# Reshaping a nanobody against a Vibrionaceae RNA-binding protein

The target is an RNA-binding protein from Vibrionaceae, or possibly one domain of it: MKQHSLKIRTEYLNAILDGDKTFEIRENDRDFKVGDRIHLSDGNRYLVIRIKYITDFAQQDGYIVFSFDWIEGGKL

The starting binder is a nanobody (VHH): EVQLVESGGGLVQPGGSLRLSCTASGMIDNIQGMGWYRQAPGNQRELAATISRYGGTIYADSVKGRFTISRDKNTVYLQMNSLKPEDTAVYYCHLVKDVSPFRNAKYWGQGTQVTVSS

The predicted pose of the binder on its target:
């Protein structure tokens, strides 16, 4: 289980917390795996998520989409 | 489906306290998070606090240190201390649950009025 840090726009972080956005689409430059934790930050707040499902179906080469669970959050 | 029943709102003086509760019933497995949004007159609905299925808490900056969210099974509580007039709003219980790998369902309570006025 690895931990990663990624930036996210405030708009998308709000959409995650509202329940509308269930996924992230990212270049797989870090070998993301199910069970990994990600610290998502917009520069003011953060949300730690845990990857629960990954696929590259219909994605551009080198890109994945993953879904996640919410773990914790806070102010930076 | 999921039903959310809120209680605990009311009128208090500045500096006072209130405790909101929200009980979820129905198909309540696979909850991502459960918590509270609030909407003051003329404003958009905004997150106040939420708690994840793992017990992690997330607070709006404006309430951190004054509000405490907690969960006991299917009920979440929002302990609101040191209340200010700007906390006046309708508080909505909010629940997000997983449906499939990339789909959530979200549910809202009917809202409970909190009024902080001298």
């Amino acid at each position: 289980m690895k931990q990663h840090s990624l930036k996210i726009r405030t708009e998308y972080l709000n959409a995650i917390l509202d329940g509308d956005k269930t996924f992230e689409i990212r270049e797989n430059d870090r070998d993301f795996k199910v069970g990994d934790r990600i610290h998502l930050s917009d520069g003011n707040r953060y949300l730690v998520i845990r990857i629960k499902y990954i696929t590259d179906f219909a994605q551009q080469d080198g890109y994945i989409v993953f879904s996640f669970d919410w773990i914790e959050g806070g102010k930076l | 489906e999921v039903q959310l029943v809120e209680s605990g709102g009311g009128l208090v003086q500045p500096g006072g306290s209130l405790r909101l509760s929200c009980t979820a019933s129905g198909m309540i497995d696979n909850i991502q998070g459960m918590g509270w949004y609030r909407q003051a007159p003329g404003n958009q609905r905004e997150l106040a606090a939420t708690i994840s299925r793992y017990g992690g808490t997330i607070y709006a900056d404006s309430v951190k240190g004054r509000f405490t969210i907690s969960r006991d099974k299917n009920t979440v509580y929002l302990q609101m201390n040191s209340l200010k007039p700007e906390d006046t709003a309708v508080y909505y219980c909010h629940l997000v649950k997983d449906v499939s790998p990339f789909r959530n369902a979200k549910y809202w309570g009917q809202g409970t009025q909190v009024t902080v006025s001298s």

The site includes a target helix bearing Leu13, Leu17 and Asp18, the following loop from Gly19 to Phe23, and strands carrying Lys52, Tyr53 and Val65 through Lys75. The binder's CDR1 and CDR2 loops gather around target Asp69 and Trp70, while CDR3 reaches from target Asp18 across to Tyr53. Numbering is sequential along each chain and follows no antibody scheme.

Every structure here is a computer prediction, and every outcome is calculated from its interface rather than measured. Each variant is built on the baseline, the best design so far, and compared with it.

## Aspartate 98 to glycine, proline 101 to leucine, asparagine 104 to alanine, lysine 106 to leucine

What happens when CDR3 becomes less polar? Predicted binding is far weaker, and the baseline stays. Binder Asp98 and Lys106 normally form salt bridges, Pro101 rests on target Tyr53, and Asn104 hydrogen-bonds to the target's Gly19 backbone. The variant cannot be placed reliably, so blaming the missing polar groups is an inference.

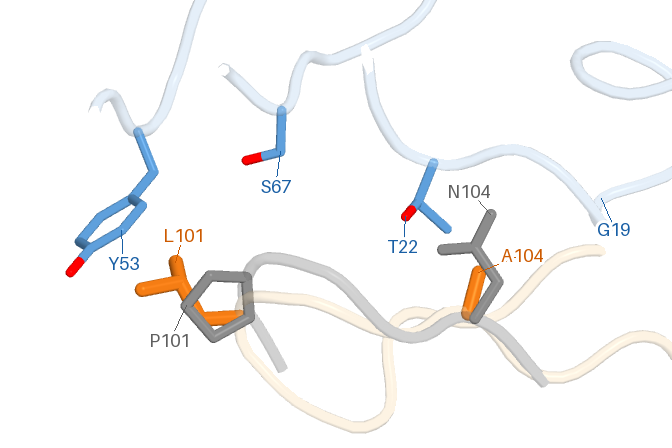
Proline 101 to leucine and asparagine 104 to alanine are overlaid on the baseline pose, with old side chains gray, new ones orange, and target Gly19, Thr22, Tyr53 and Ser67 blue. Throughout, dashed lines are the polar contacts of just the one model drawn; a bond that most other predictions lack is treated as absent in the text.

## Serine 52 to isoleucine, arginine 53 to lysine, glycine 56 to phenylalanine, phenylalanine 102 to histidine

How do three CDR2 substitutions fare alongside a histidine in CDR3? They make a poorer predicted binder and are dropped. Binder Phe102 lies against target Phe23, Tyr53, Thr55, Val65, Phe66 and Ser67; the more polar histidine loses that packing and keeps only a backbone hydrogen bond to target Thr22. Binder Ile52 loses serine's bond to the target's Ile71 backbone, and Lys53 and Tyr54 disengage from target Asp69. New contacts from binder Phe56 to target Glu72 and Gly73 apparently cannot compensate.

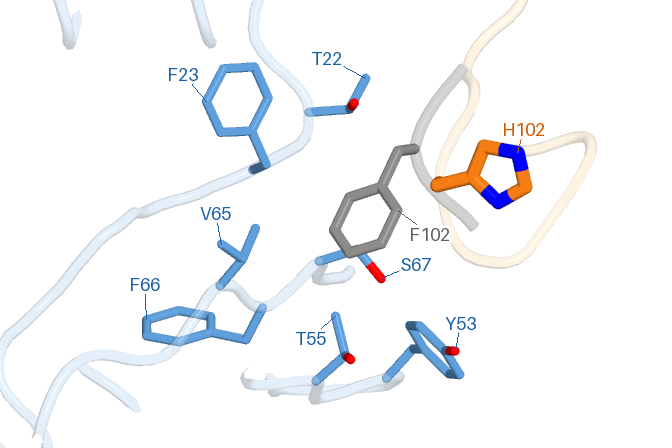
Phenylalanine 102 to histidine is shown with target Thr22, Phe23, Tyr53 and Val65.

## Glutamine 32 to methionine, glycine 56 to valine, phenylalanine 102 to threonine, lysine 106 to histidine

What if all three loops change together? The variant is a far poorer predicted binder, with no trustworthy pose, and is set aside. Methionine cannot reproduce binder Gln32's hydrogen bonds to target Phe68, Asp69 and Trp70. Threonine lacks an aromatic ring, and the mostly neutral histidine is an unlikely stand-in for lysine beside target Asp18 and Asp20. Any of these could contribute.

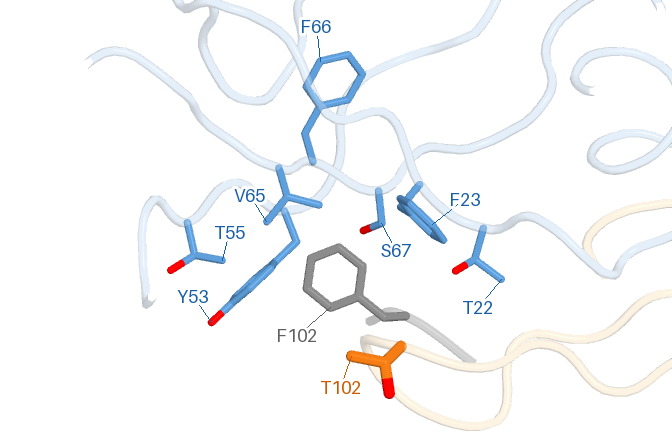
Phenylalanine 102 to threonine is overlaid on the baseline pose near target Phe23, Tyr53 and Val65.

## Serine 52 to leucine, histidine 94 to tyrosine, phenylalanine 102 to arginine, asparagine 104 to tyrosine

How does the site respond to more bulk and a new charge? Predicted binding is much weaker, so nothing carries forward. In the baseline, binder His94 and Asn104 hydrogen-bond to the target backbone at Asp18 and Gly19. Tyrosines may not fit there, and arginine would bring charge to a largely nonpolar patch, but the variant's placement is too uncertain to tell.

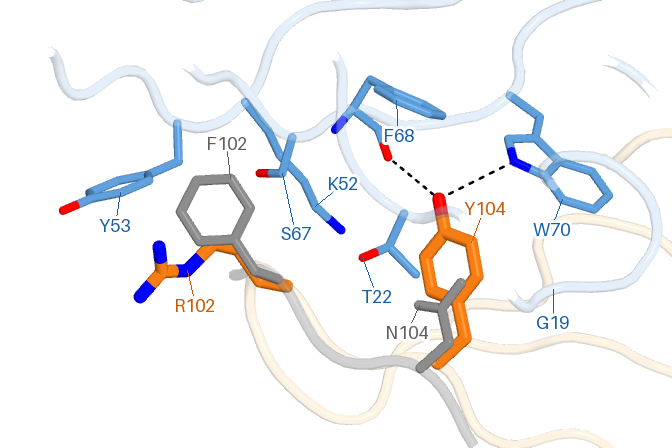
Phenylalanine 102 to arginine and asparagine 104 to tyrosine appear with target Gly19, Thr22, Tyr53 and Trp70.

## Valine 96 to lysine, proline 101 to methionine

What do two long, flexible side chains do in CDR3? They give a far poorer predicted binder, and the baseline holds. Binder Val96 sits against target Gly19 and Trp70, where burying a lysine could be costly. Losing proline may also loosen the loop beside target Tyr53. No reliable pose emerges to test either idea.

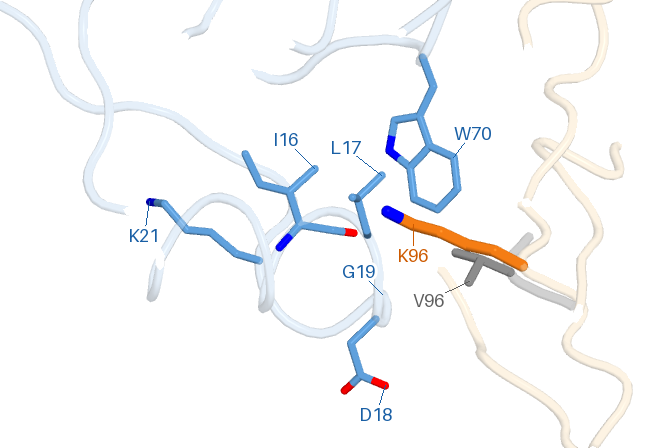
Valine 96 to lysine is overlaid on the baseline pose near target Leu17, Asp18, Gly19 and Trp70.

## Tyrosine 54 to phenylalanine, phenylalanine 102 to tryptophan

What comes of exchanging aromatic rings in CDR2 and CDR3? Predicted binding is weaker, and neither substitution is kept. Without its hydroxyl, binder residue 54 loses its hydrogen bond to target Asp69 and leans on target Trp70 and Ile71. Binder Trp102 retains all of phenylalanine's partners. The lost bond is the visible suspect, although the larger ring may have its own cost.

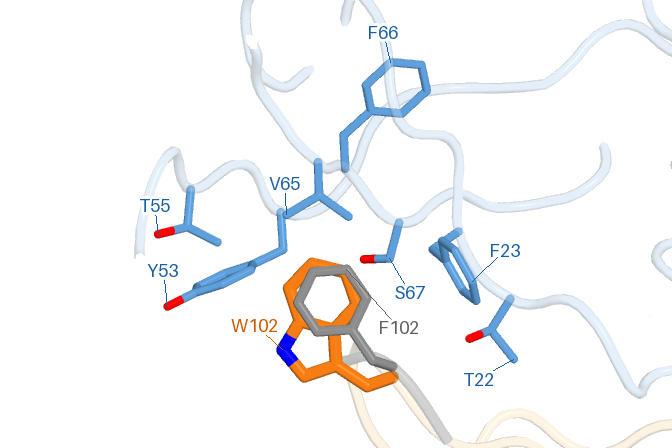
Phenylalanine 102 to tryptophan is shown among target Phe23, Tyr53, Val65 and Phe66.

## Isoleucine 58 to serine, lysine 106 to arginine

How does a smaller CDR2 residue combine with a different cation in CDR3? The result is a far poorer predicted binder, which is discarded. Binder Ile58 covers target Leu17, Leu47 and Gly73, a surface serine probably cannot fill. Arginine preserves the charge facing target Asp18 and Asp20 but changes its geometry. The new contacts cannot be modelled with confidence.

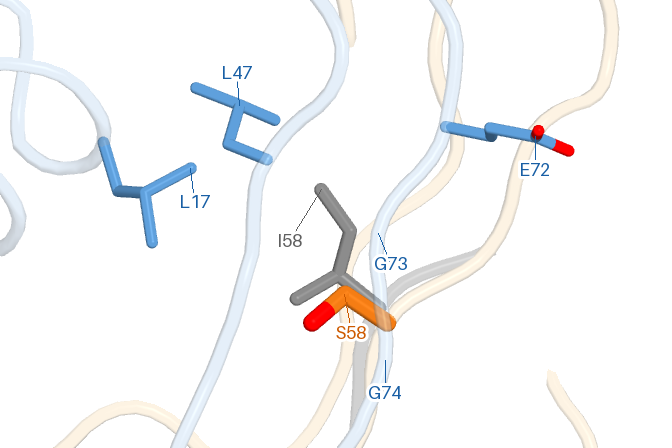
Isoleucine 58 to serine is overlaid on the baseline pose beside target Leu17, Leu47 and Gly73.

## Glutamine 32 to aspartate, serine 52 to asparagine

What about two polar exchanges, in CDR1 and CDR2? Predicted binding is far weaker, leaving the baseline unchanged. Binder Gln32 hydrogen-bonds to target Asp69, so aspartate would probably put two negative charges together. Asparagine might also disturb binder Ser52's bond to the target's Ile71 backbone. Both are inferences, since the variant has no dependable pose.

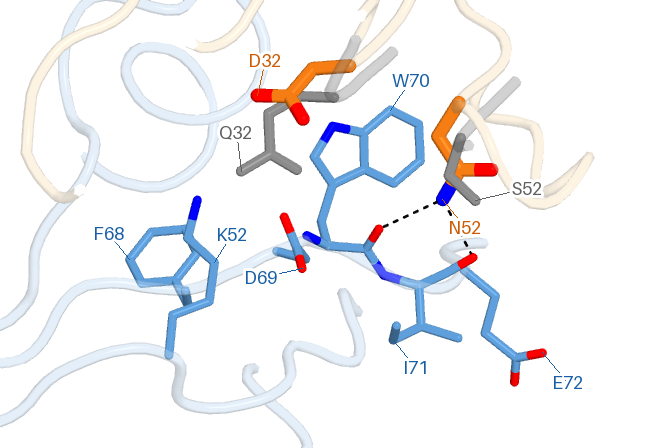
Glutamine 32 to aspartate and serine 52 to asparagine appear with target Phe68, Asp69, Trp70 and Ile71.

## Arginine 53 to lysine

What does this CDR2 substitution do alone? It makes a better predicted binder and becomes the baseline. Lysine keeps the salt bridge to target Asp69, adds packing against it, and avoids arginine's close approach to the positive target Lys52. A neater fit with less repulsion is a plausible reason. The same substitution appeared earlier in a losing group, so a group's result need not apply to each member.

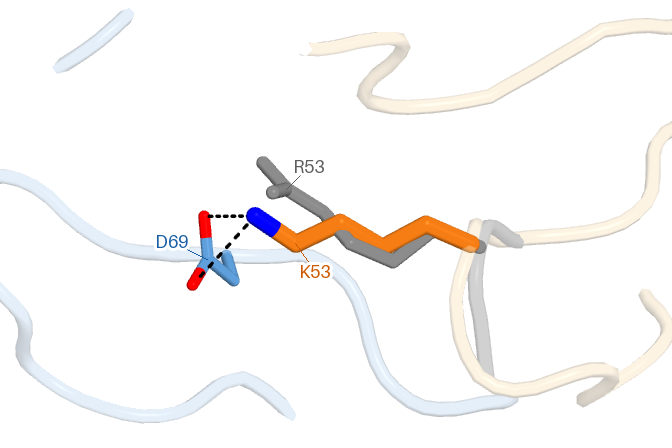
Arginine 53 to lysine is shown beside target Asp69.

## Glycine 33 to serine, isoleucine 58 to phenylalanine

What follows from enlarging one residue each in CDR1 and CDR2? Predicted binding is stronger, and both join the baseline. Binder Ser33 settles against target Trp70, which glycine only grazed. Binder Phe58 still meets target Leu17, Leu47 and Gly73, gives up Glu72, and adds Leu13, Arg45, Trp70 and Gly74. Broader packing seems to outweigh two hydrogen bonds lost elsewhere, though neither substitution is tested alone.

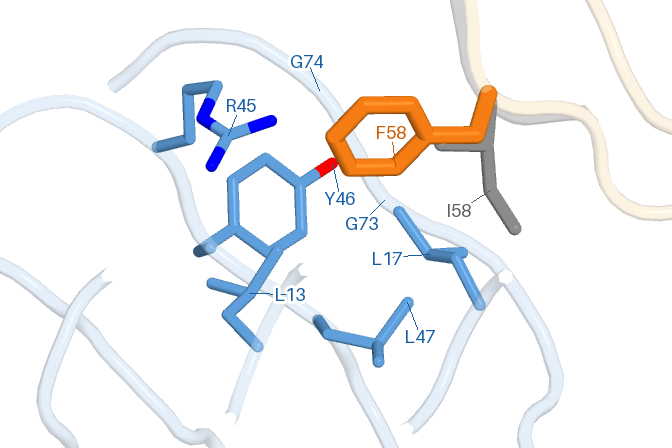
Isoleucine 58 to phenylalanine is shown with target Leu13, Leu17, Arg45 and Leu47.

## Serine 52 to phenylalanine, valine 96 to leucine, phenylalanine 102 to serine, lysine 106 to serine

What if two side chains grow while two shrink? This is a far poorer predicted binder, and the baseline stands. The serines remove the ring facing target Phe23 and Tyr53 and the charge paired with target Asp20, while binder Phe52 may crowd target Trp70 and Ile71. The variant finds no convincing placement, and these causes cannot be separated.

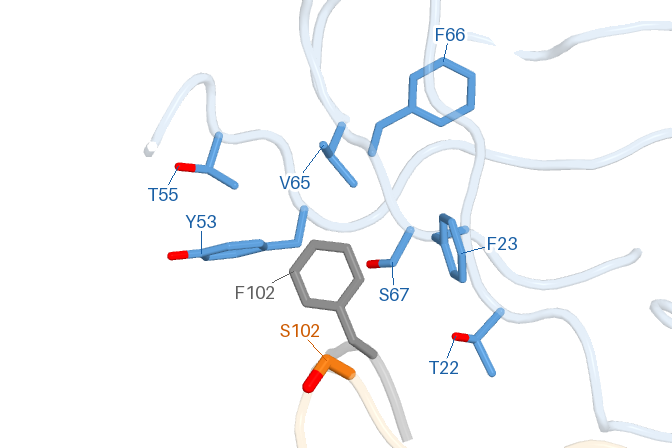
Phenylalanine 102 to serine is overlaid on the baseline pose near target Phe23, Tyr53 and Val65.

## Serine 33 to glycine, tyrosine 54 to phenylalanine, phenylalanine 58 to isoleucine, serine 100 to glycine

What happens when positions 33 and 58 revert and two other hydroxyls go? Predicted binding is much weaker, so the variant is dropped. Binder Gly33 hardly reaches target Trp70, Ile58 covers only target Leu17 and Gly73, and Phe54 again lacks the bond to target Asp69. Binder position 100 merely brushes target Lys52 either way, making the other three likelier causes.

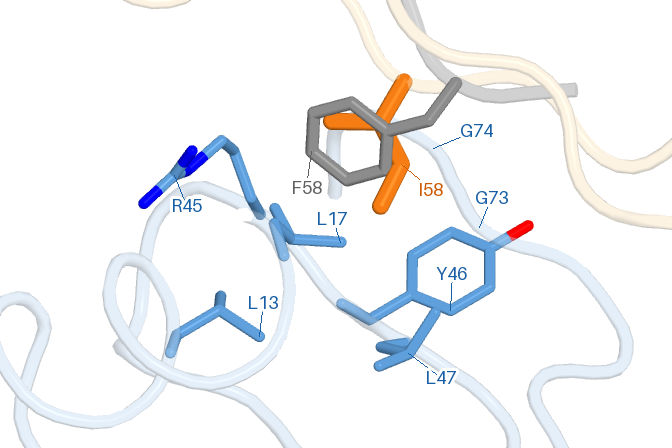
Phenylalanine 58 to isoleucine is shown with target Leu13, Leu17, Leu47 and Gly73.

## Glycine 56 to aspartate, phenylalanine 102 to tryptophan

How does an acid in CDR2 pair with a larger ring in CDR3? Together they yield a far poorer predicted binder with an unresolved pose, and neither is retained. Binder Gly56 skims target Trp70, Ile71 and Glu72, so aspartate could be repelled by the glutamate or strain the loop. Tryptophan kept phenylalanine's contacts earlier, but cannot be cleared of blame.

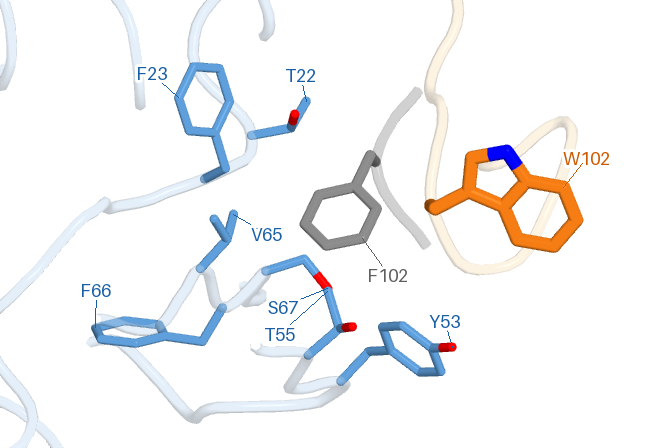
Phenylalanine 102 to tryptophan is overlaid on the baseline pose beside target Phe23, Tyr53 and Ser67.

## Isoleucine 51 to threonine, serine 52 to tyrosine, phenylalanine 58 to tryptophan, phenylalanine 102 to tryptophan

What do three large aromatics and a threonine bring to CDR2 and CDR3? Predicted binding is far weaker, and the baseline remains. Binder Ile51 has little target contact, but Ser52, Phe58 and Phe102 already lie against the surface. Enlarging all three may overfill the interface, although no reliable pose confirms this.

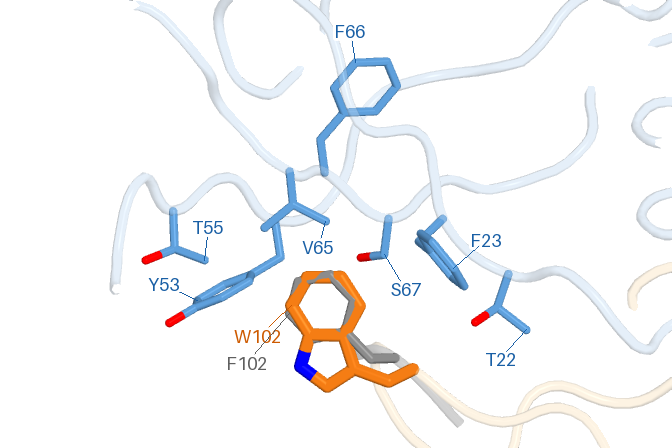
Phenylalanine 102 to tryptophan appears with target Thr22, Phe23, Tyr53 and Val65.

## Aspartate 29 to glutamate, glutamine 32 to lysine, aspartate 98 to glutamate, proline 101 to isoleucine

How do longer acids, a lysine and an isoleucine fare in CDR1 and CDR3? The variant is a better predicted binder, and all four enter the baseline. Binder Gln32 had been left simply touching target Asp69; lysine adds a salt bridge to it and a hydrogen bond to the target's Phe68 backbone. Binder Ile101 loses proline's backbone bond to target Ser67 but contacts target Lys52 as well as Tyr53.

Binder Glu98 preserves the salt bridge to target Lys52, and Glu29 makes no lasting contact. The new charge pair may help, even with binder Lys32 and Lys53 now near target Lys52, but credit belongs to the group.

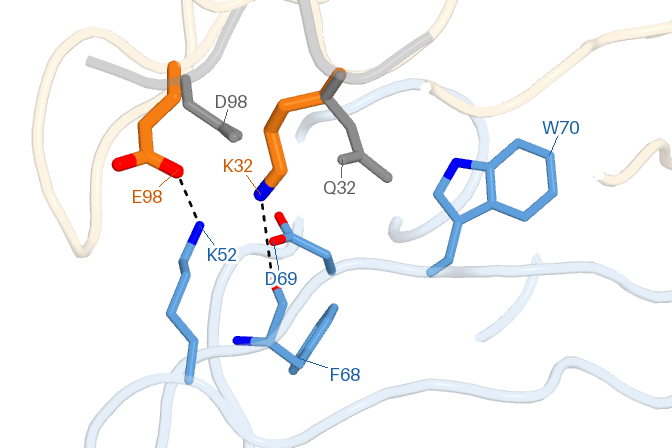
Glutamine 32 to lysine and aspartate 98 to glutamate are shown with target Lys52, Phe68, Asp69 and Trp70.

## Asparagine 104 to threonine, lysine 106 to alanine

What is the effect of shortening two side chains late in CDR3? Predicted binding becomes far weaker, and both are rejected. Binder Thr104 keeps asparagine's contacts with target Gly19 and Thr22, whereas Ala106 loses the packing on target Gly19 and Asp20 and the salt bridge to the latter. That points toward the lysine without isolating it.

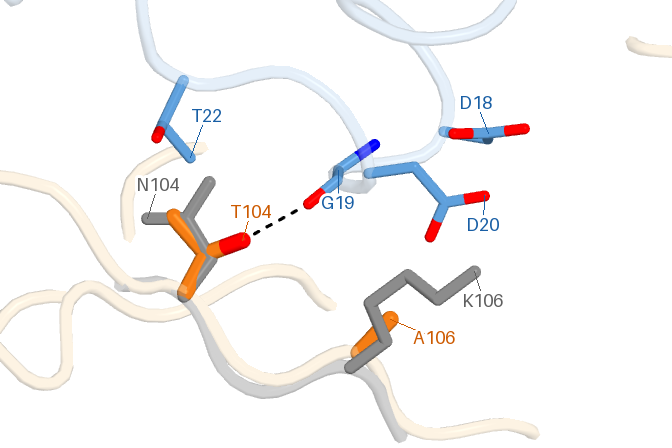
Asparagine 104 to threonine and lysine 106 to alanine appear with target Asp18, Gly19, Asp20 and Thr22.

## Serine 33 to glutamine

What does a longer polar side chain do here in CDR1? It makes a poorer predicted binder, so serine stays. Glutamine still touches target Trp70 and adds hydrogen bonds to it and to the target's Leu17 backbone. However, binder Lys32, Tyr37 and Phe58 lose packing on target Asp69, Asp18 and Leu13, respectively. The extra bonds seem to come at the expense of the surrounding fit.

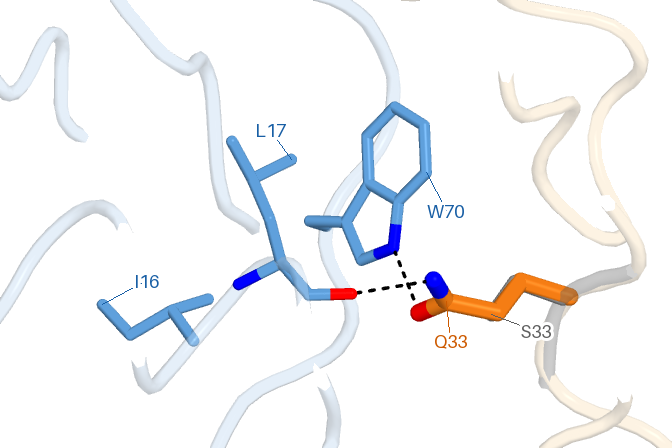
Serine 33 to glutamine is shown with target Ile16, Leu17 and Trp70.

## Serine 33 to asparagine, serine 52 to glutamine, tyrosine 54 to proline, phenylalanine 102 to tryptophan

Where do two amides, a proline and a tryptophan take the design? Predicted binding is much weaker, and the baseline is kept. Binder Asn33 gains a bond to the target's Leu17 backbone, and Trp102 adds contact with target Phe66. But binder Gln52 loses the bond to target Ile71, Pro54 abandons target Asp69 and Ile71, and Lys32 loses its bond to target Phe68. A looser hold on this strand probably outweighs the gains.

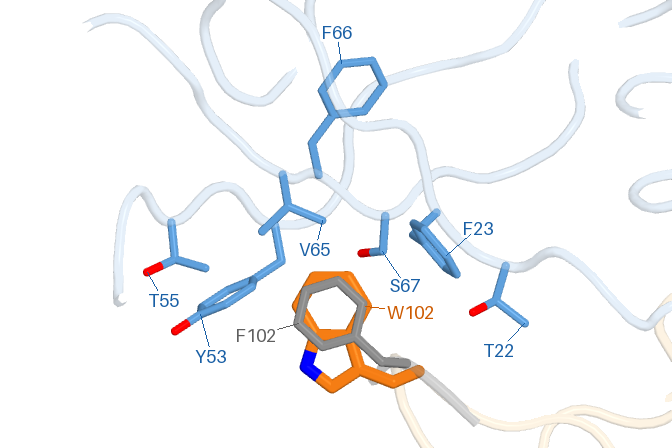
Phenylalanine 102 to tryptophan is shown with target Phe23, Tyr53, Phe66 and Ser67.

## The resulting design

The best design overall is: EVQLVESGGGLVQPGGSLRLSCTASGMIENIKSMGWYRQAPGNQRELAATISKYGGTFYADSVKGRFTISRDKNTVYLQMNSLKPEDTAVYYCHLVKEVSIFRNAKYWGQGTQVTVSS

It carries aspartate 29 to glutamate, glutamine 32 to lysine, glycine 33 to serine, arginine 53 to lysine, isoleucine 58 to phenylalanine, aspartate 98 to glutamate and proline 101 to isoleucine. Its predicted binding is far stronger than the starting nanobody's, and its interface is modelled with confidence.

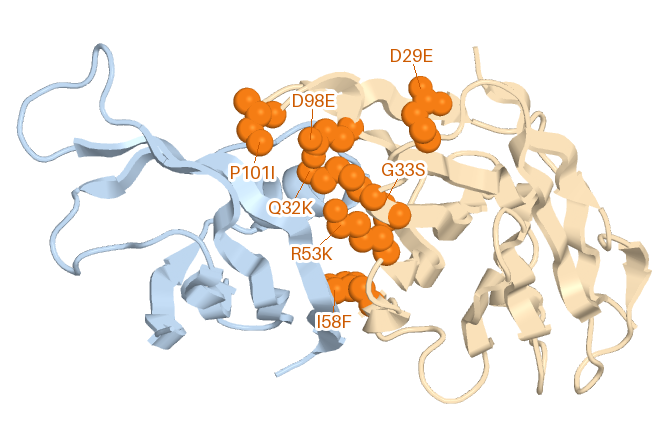
The whole final complex shows the target in pale blue and the binder in pale orange, with side chains that differ from the start as orange spheres.

## What this target wants from a binder

The predictions favor two phenylalanines on the binder: Phe58 against target Leu13, Leu17, Leu47 and Trp70, and Phe102 against target Phe23, Tyr53 and Val65. Every variant replacing either fares worse, even with tryptophan, though always alongside other substitutions.

They also favor complementary partners for the target's charges. Binder Lys32, Lys53 and the Tyr54 hydroxyl surround target Asp69, while binder Lys106, Glu98 and framework Asp61 pair with target Asp20, Lys52 and Lys75, respectively. Only lysine's advantage over arginine at position 53 is isolated among these.

Near target Trp70, the predictions prefer small serines at binder positions 33 and 52. They argue against adding bulk there, placing acids at binder positions 32 or 56, replacing binder Lys106, or trading established packing for extra hydrogen bonds.